Swapping side chains on a nanobody against a bacterial DUF4440 protein

Our starting design is a nanobody that sits across the strands of a bacterial DUF4440 domain-containing protein. Every structure and binding effect we discuss is a prediction, with no measurement behind it.

The target sequence: MKLTIFLAAGLFFVNSLFAQDNQKEIKDVLEAQRQAWNRGDIVHYMDGYWQSDSLVFIGRSGPHYGWSNTLENYKKSYPDKAAMGLLTFDVKEIRLLDTANAFVIGAWHLKRSKDEPHGYFTLLFRKTKQGWKIIADHSSSS

The starting nanobody: QVQLQESGGGLVQAGGSLRLSCAASGSTSGIVYMGWYRQAPGKQREFVAISFAPITLYAGSVKGRFTISRDNAKNTVYLQMNSLEPEDTAVYYCNVFADEDDYWGQGTQVTVSA

This is the structural model for those sequences.
Amino acid sequence: MKLTIFLAAGLFFVNSLFAQDNQKEIKDVLEAQRQAWNRGDIVHYMDGYWQSDSLVFIGRSGPHYGWSNTLENYKKSYPDKAAMGLLTFDVKEIRLLDTANAFVIGAWHLKRSKDEPHGYFTLLFRKTKQGWKIIADHSSSS
Amino acid sequence: QVQLQESGGGLVQAGGSLRLSCAASGSTSGIVYMGWYRQAPGKQREFVAISFAPITLYAGSVKGRFTISRDNAKNTVYLQMNSLEPEDTAVYYCNVFADEDDYWGQGTQVTVSA
Repeated sequence: MKLTIFLAAGLFFVNSLFAQDNQKEIKDVLEAQRQAWNRGDIVHYMDGYWQSDSLVFIGRSGPHYGWSNTLENYKKSYPDKAAMGLLTFDVKEIRLLDTANAFVIGAWHLKRSKDEPHGYFTLLFRKTKQGWKIIADHSSSS
Repeated sequence: QVQLQESGGGLVQAGGSLRLSCAASGSTSGIVYMGWYRQAPGKQREFVAISFAPITLYAGSVKGRFTISRDNAKNTVYLQMNSLEPEDTAVYYCNVFADEDDYWGQGTQVTVSA
């Protein structure tokens, strides 16, 4: 009885720590993106994304593919710090699908001198050898 | 508001196959995420497969045996389940994310006998 309870409690505690570590790692990716954006560094903002031709970004004009194309589209849409503004995220949910995949729901907001664009995102994260990376991004504007 | 209608569950012997369907209706514009989860008796609900078009993801326990597909014209997601094992016995739930909200079906029972 006592030994069985100890083993069961130990297994639950270890599983909880894995879930907390993965959620923290995903949050850290998003925070690093926010910091890079807010210093005007789109190249390091792109470090959160899977560096692959198979990366999917779905925006207002439909799906676009590839890390390099996504970087070029960001540079075109946000040519200077005034266009980039100050980014904040509101992470609504991190849903761990398994040990290597997660679905994330959140809101984004830009503070700029003339407006405050905002919207929602849904992200698929995959744990790679280089850490958690966004493999698919669907973002909207309100 | 999205309504989900699941079908295709049932009783099957080990090694057999089933095909689940989930049709989404209502405010279906902008659906990007459609997927399947399952819950076995006494267990927590677990991920099975999702389609975040054009990307598909599978739980490791079903990879190579299950195939998710979508018919976007019908707003329908399918789960082809081959080489079924008793461990696949569960209630299977369709899941759709649309308009910042999560939608779940009522579930369909799959029972795999030894």

We number sequentially along each chain, without an antibody numbering scheme. The binder's CDR2 loop covers a largely hydrophobic stretch of the target, including V56, F103 and L124. CDR1 touches target F103 and H138, the framework rests on target L97, and CDR3 reaches target Y120 and the charged pair E93 and R95. Swaps always name binder residues, and the starting design is our first running best.

Trial 1. We begin in CDR3 with F97Y/E100W. F97 packs against target F103, I105 and T122, and E100 against target Y120. The modelled interaction is about unchanged, so neither swap is kept. Y97 loses T122, while W100 holds Y120 and adds I105. Gains and losses may simply cancel.

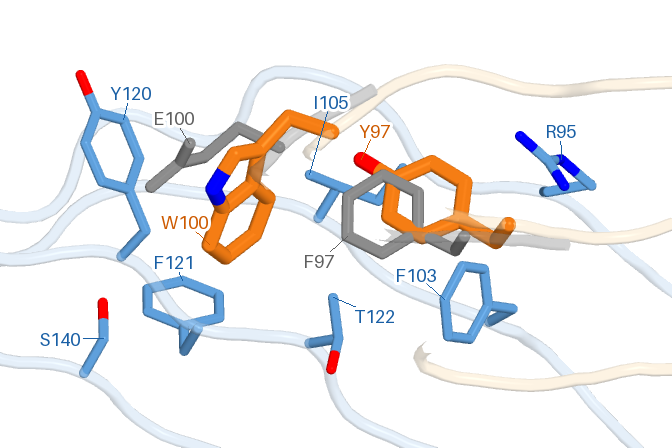
F97Y/E100W near target F103, I105, Y120 and T122, with old side chains gray, new ones orange and target residues blue. Only one of the repeated predictions is pictured each time, with dashes for its possible hydrogen bonds; the description keeps to bonds found in a majority of the models.

Trial 2. Y33L/F97N replaces two aromatics: Y33 in CDR1, which touches target F103, and F97, which lies on target F103, I105 and T122. The modelled interaction gets much stronger, and this becomes the running best. L33 reaches both F103 and T122, while N97 keeps I105 and hydrogen-bonds to T122. Binder D99 now meets target Y120. Smaller side chains may let the loops settle better, though we cannot credit either swap alone.

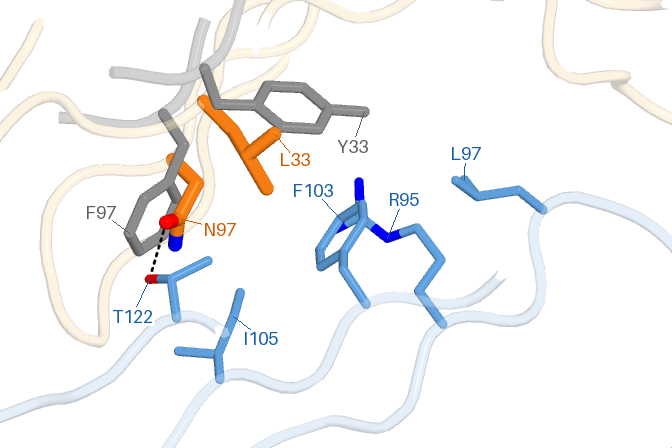
Y33L/F97N beside target F103, I105 and T122.

Trial 3. A53G removes a CDR2 methyl group that only grazes target I58. The result is a stronger modelled interaction, and we carry the swap forward. Glycine itself still hardly touches I58, but neighboring P54 now packs against it, and binder D99 gains a hydrogen bond to target S140. Glycine's backbone freedom probably helps the loop seat its proline.

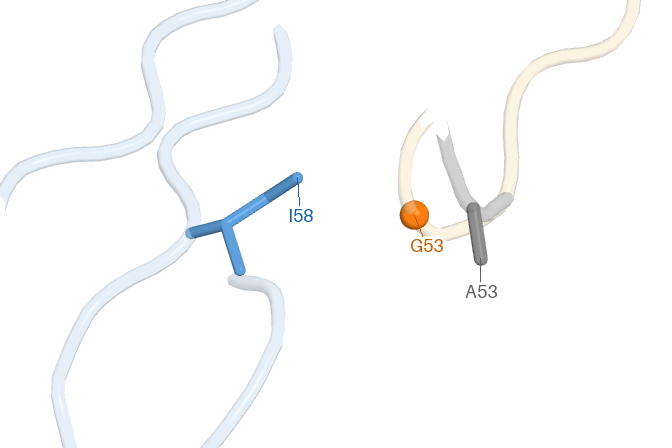
A53G next to target I58.

Trial 4. Next door is P54M, where the CDR2 proline nestles among target V56, I58, P63 and Y65. The modelled interaction weakens sharply, and proline stays. Methionine finds no lasting contact, and binder F52 loses target F103. Proline's compact ring likely both fits this patch and holds the loop in shape.

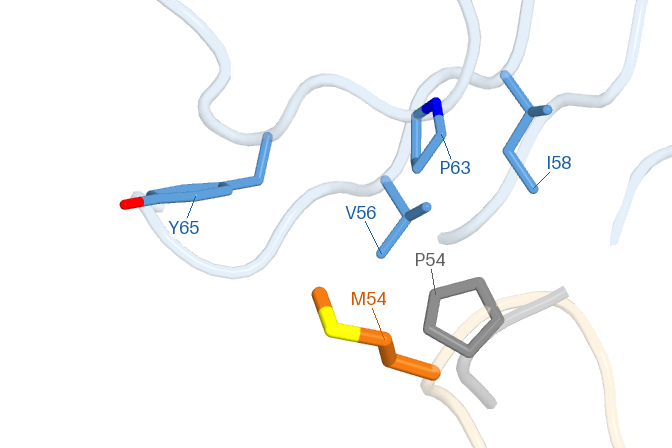
P54M among target V56, I58, P63 and Y65.

Trial 5. P54L/N95G changes that same proline together with N95 in CDR3, which hydrogen-bonds to target R95. The modelled interaction is far weaker, and both swaps are dropped. No reliable binding arrangement emerges, so we have no new contacts to read. Losing proline could be enough, given trial 4, but the glycine may contribute.

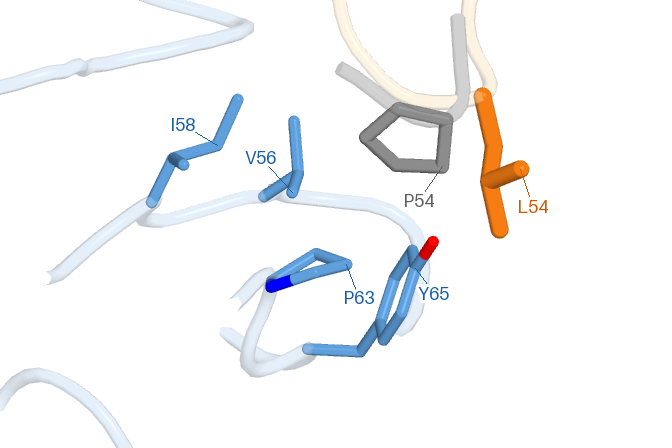
P54L with target V56, I58, P63 and Y65.

Trial 6. N97K puts a positive charge in CDR3, where asparagine touches target I105 and hydrogen-bonds to target T122. This weakens the modelled interaction, so we keep asparagine. Lysine forms a salt bridge with target E93 but also approaches the positive target R95, and binder I50 and F52 both lose target F103. Repulsion and disturbed packing seem to outweigh the bridge.

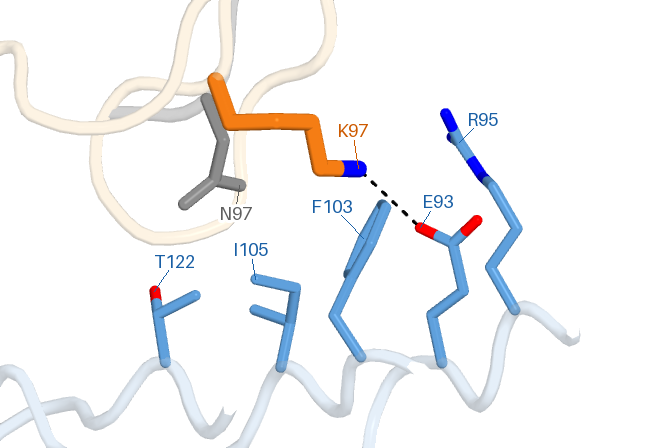
N97K near target E93, R95, I105 and T122.

Trial 7. D102S takes a charge out of CDR3. The aspartate has a salt bridge with target R95 but lies close to the negative target E93. The modelled interaction gets stronger, giving us a new running best. Serine hydrogen-bonds to R95, and binder N97 shifts its hydrogen bond from target T122 to R95. A neutral hydroxyl plausibly engages the arginine without repelling the glutamate.

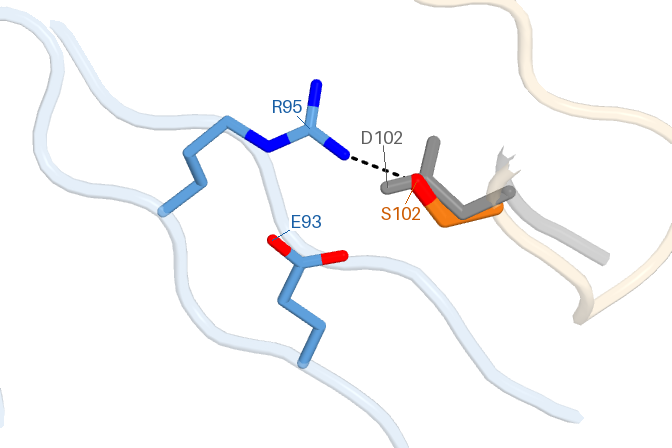
D102S facing target E93 and R95.

Trial 8. With P54K we return to the CDR2 proline, now resting on target V56, I58 and P63. We see a much weaker modelled interaction and discard the swap. Lysine only brushes target Y65, and binder I50 and F52 lose target F103. Since uncharged methionine also costs heavily, the missing ring is a likelier cause than charge alone.

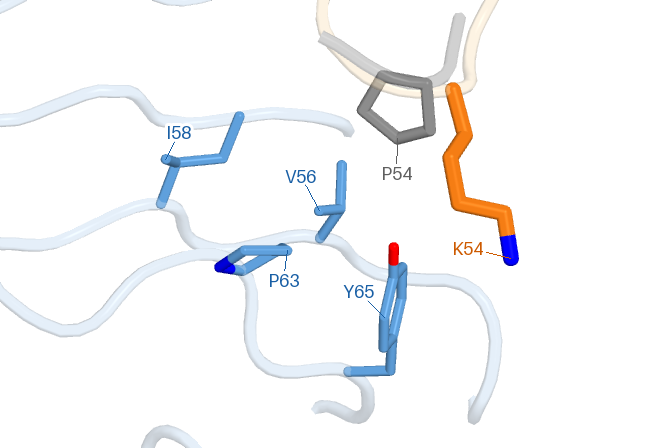
P54K beside target V56, I58, P63 and Y65.

Trial 9. N95Q lengthens the CDR3 amide that hydrogen-bonds to target R95. The modelled interaction holds roughly steady, and the running best stands. Glutamine makes the same bond, and binder S102 adds one to target E93. The flexible arginine can presumably accommodate either length.

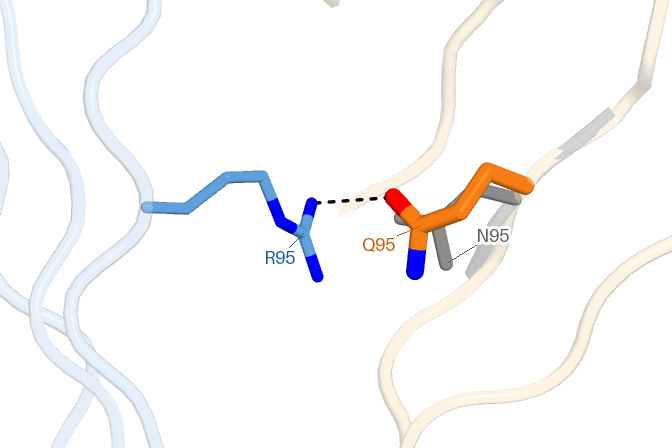
N95Q next to target R95.

Trial 10. N95S instead shortens that partner of target R95. There is little change in the modelled interaction, and asparagine remains. Serine scarcely reaches the arginine, while binder S102 again bonds to target E93. The hydrogen bond from position 95 looks dispensable, perhaps because R95 has other partners.

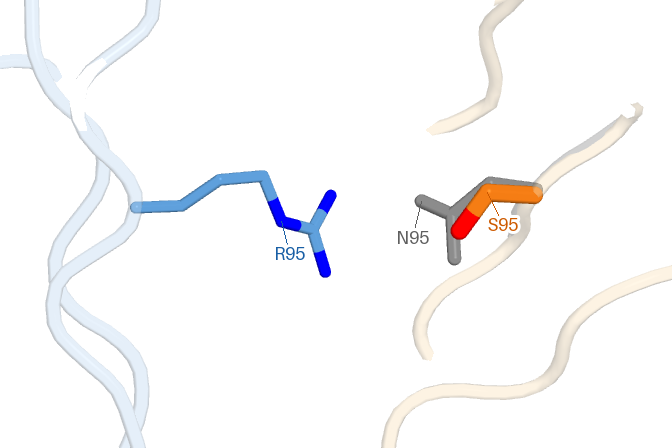
N95S next to target R95.

Trial 11. F52I replaces the CDR2 ring that lies among target I58, F103, T122, L124, A136 and H138. The modelled interaction becomes far weaker, so phenylalanine stays. The complex has no dependable predicted arrangement. Isoleucine is hydrophobic too, but probably cannot fill the space that a broad, flat ring does.

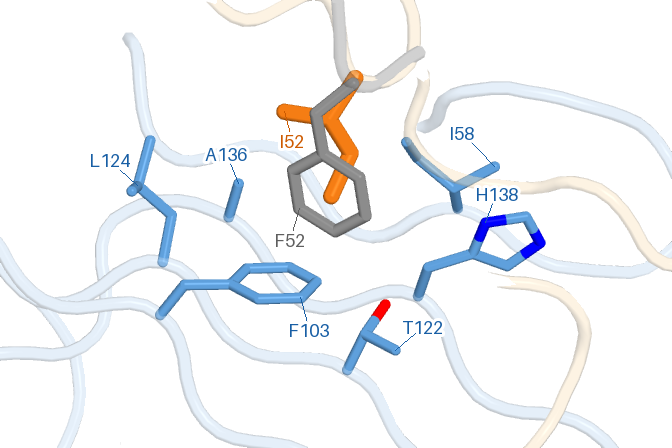
F52I amid target I58, F103, T122, L124, A136 and H138.

Trial 12. E100D shortens a CDR3 acid that packs on target K92 and Y120, near the like-charged target D90. The modelled interaction is essentially the same, and we keep glutamate. Aspartate retains both packing partners and adds target G106, suggesting that length matters little here.

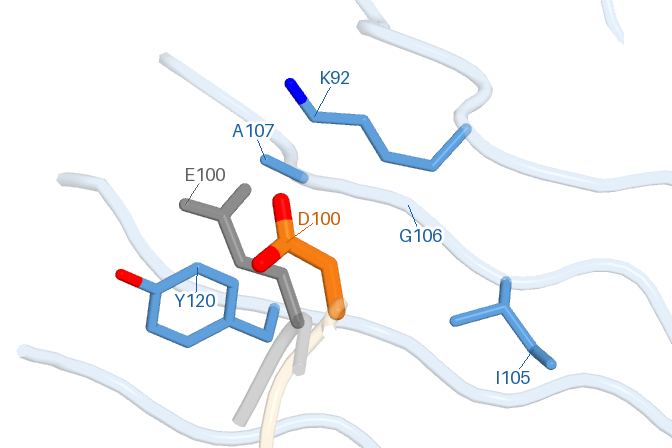
E100D near target K92, G106 and Y120.

Trial 13. D99T changes the adjacent CDR3 acid, which leans on target Y120. The modelled interaction gets much weaker, and the swap is set aside. Threonine still touches Y120, so that contact does not explain the drop. Elsewhere, binder L33 loses target T122 and binder N97 loses its bond to target R95. Aspartate's charge or shape may help organize the loop.

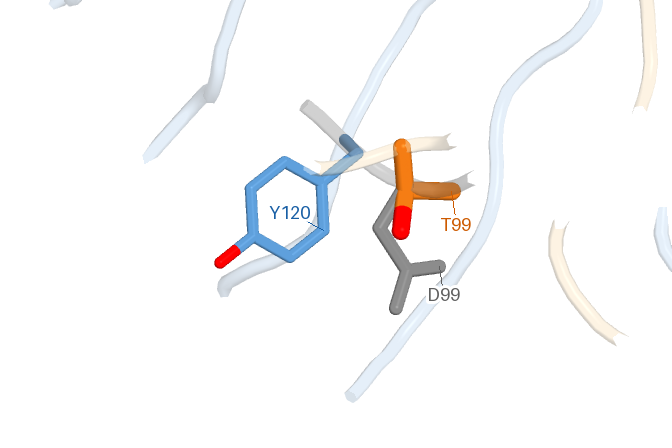
D99T against target Y120.

Trial 14. D99V/S102G alters both the aspartate on target Y120 and the serine bonded to target R95. A large weakening of the modelled interaction follows, and neither swap is kept. Valine retains Y120, but glycine makes no stable contact, and binder E100 loses target K92. Valine branches close to the backbone like threonine and may unsettle the loop similarly, though the lost hydroxyl could also matter.

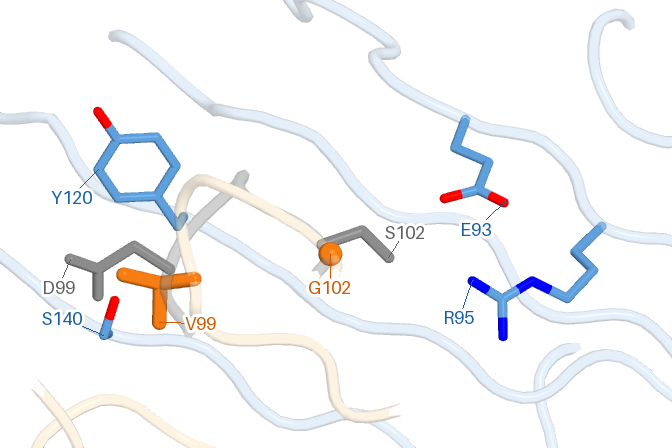
D99V/S102G with target E93, R95, Y120 and S140.

Trial 15. L57Y enlarges a CDR2 side chain that packs against target L124. The modelled interaction comes out weaker, and leucine stays. Tyrosine touches and hydrogen-bonds to target D98 and N101 but gives up L124, while binder I55 loses target V56. The new polar bonds apparently do not repay the lost hydrophobic packing.

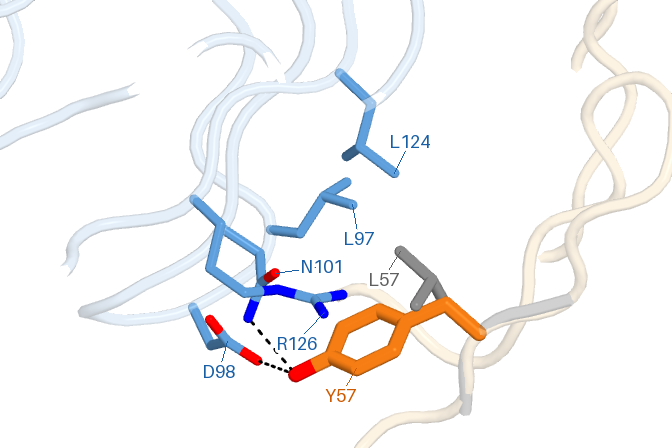
L57Y near target D98, N101 and L124.

Trial 16. N97F/S102D restores two starting CDR3 residues. N97 and S102 both hydrogen-bond to target R95, and N97 also touches target I105. The modelled interaction is greatly weakened, and we keep the running best. Phenylalanine packs on target F103 and I105, and aspartate regains its salt bridge, but binder Y37 loses R95 and binder L33 loses target T122. Neutral polar partners seem to suit R95 better, although this pair does not isolate position 97.

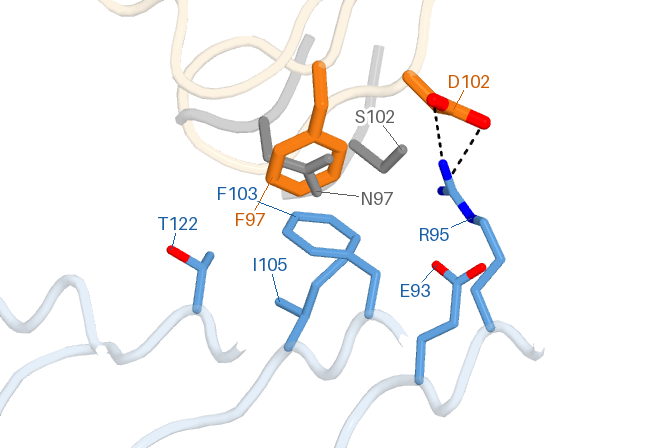
N97F/S102D beside target E93, R95, F103 and I105.

Trial 17. V32I/E100D enlarges the CDR1 residue on target H138 and shortens the acid on target K92 and Y120. The modelled interaction hardly moves, so neither swap is adopted. Isoleucine keeps H138, and aspartate adds target G106 and a salt bridge with K92. Both positions appear to tolerate conservative changes.

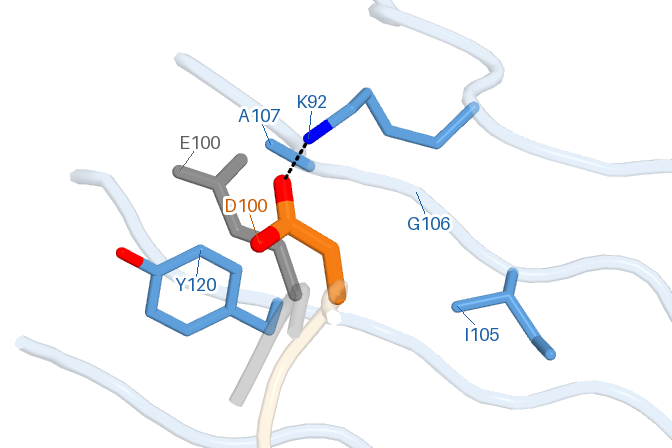
E100D with target K92, G106 and Y120.

The overall best is the design from trial 7, carrying Y33L/A53G/F97N/D102S. Its modelled interaction is much stronger than the starting design's, and its interface is predicted with confidence.

Its sequence: QVQLQESGGGLVQAGGSLRLSCAASGSTSGIVLMGWYRQAPGKQREFVAISFGPITLYAGSVKGRFTISRDNAKNTVYLQMNSLEPEDTAVYYCNVNADEDSYWGQGTQVTVSA

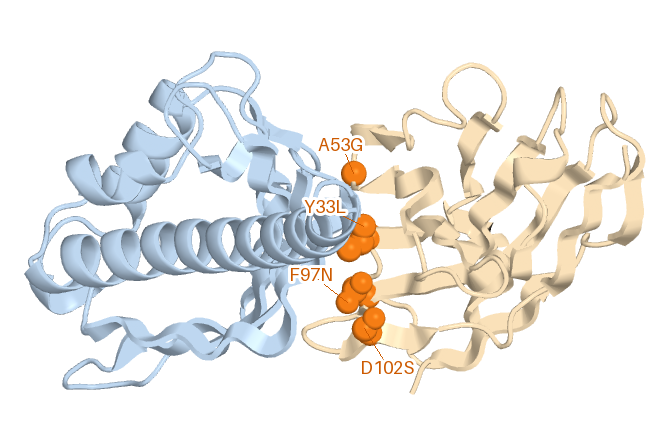
The whole final complex, with the target pale blue, the binder pale orange and side chains that differ from the start as orange spheres.

So what does this target want? The predictions favor a closely fitted CDR2: the ring of F52 among target F103, L124 and their neighbors, a flexible G53, a compact P54 on target V56 and I58, and a hydrophobic L57 on target L124. They favor the smaller L33 and N97 as a pair, neutral hydrogen-bonding side chains such as N97 and S102 at target R95, and aspartate at binder position 99 beside target Y120. Binder positions 32, 95 and 100 accept modest changes.

The predictions argue against replacing F52 or P54, putting threonine or valine at binder position 99, and trading hydrophobic packing for outlying hydrogen bonds. They also discourage charge at binder positions 97 and 102, where a salt bridge to either target E93 or R95 brings a like charge close to the other.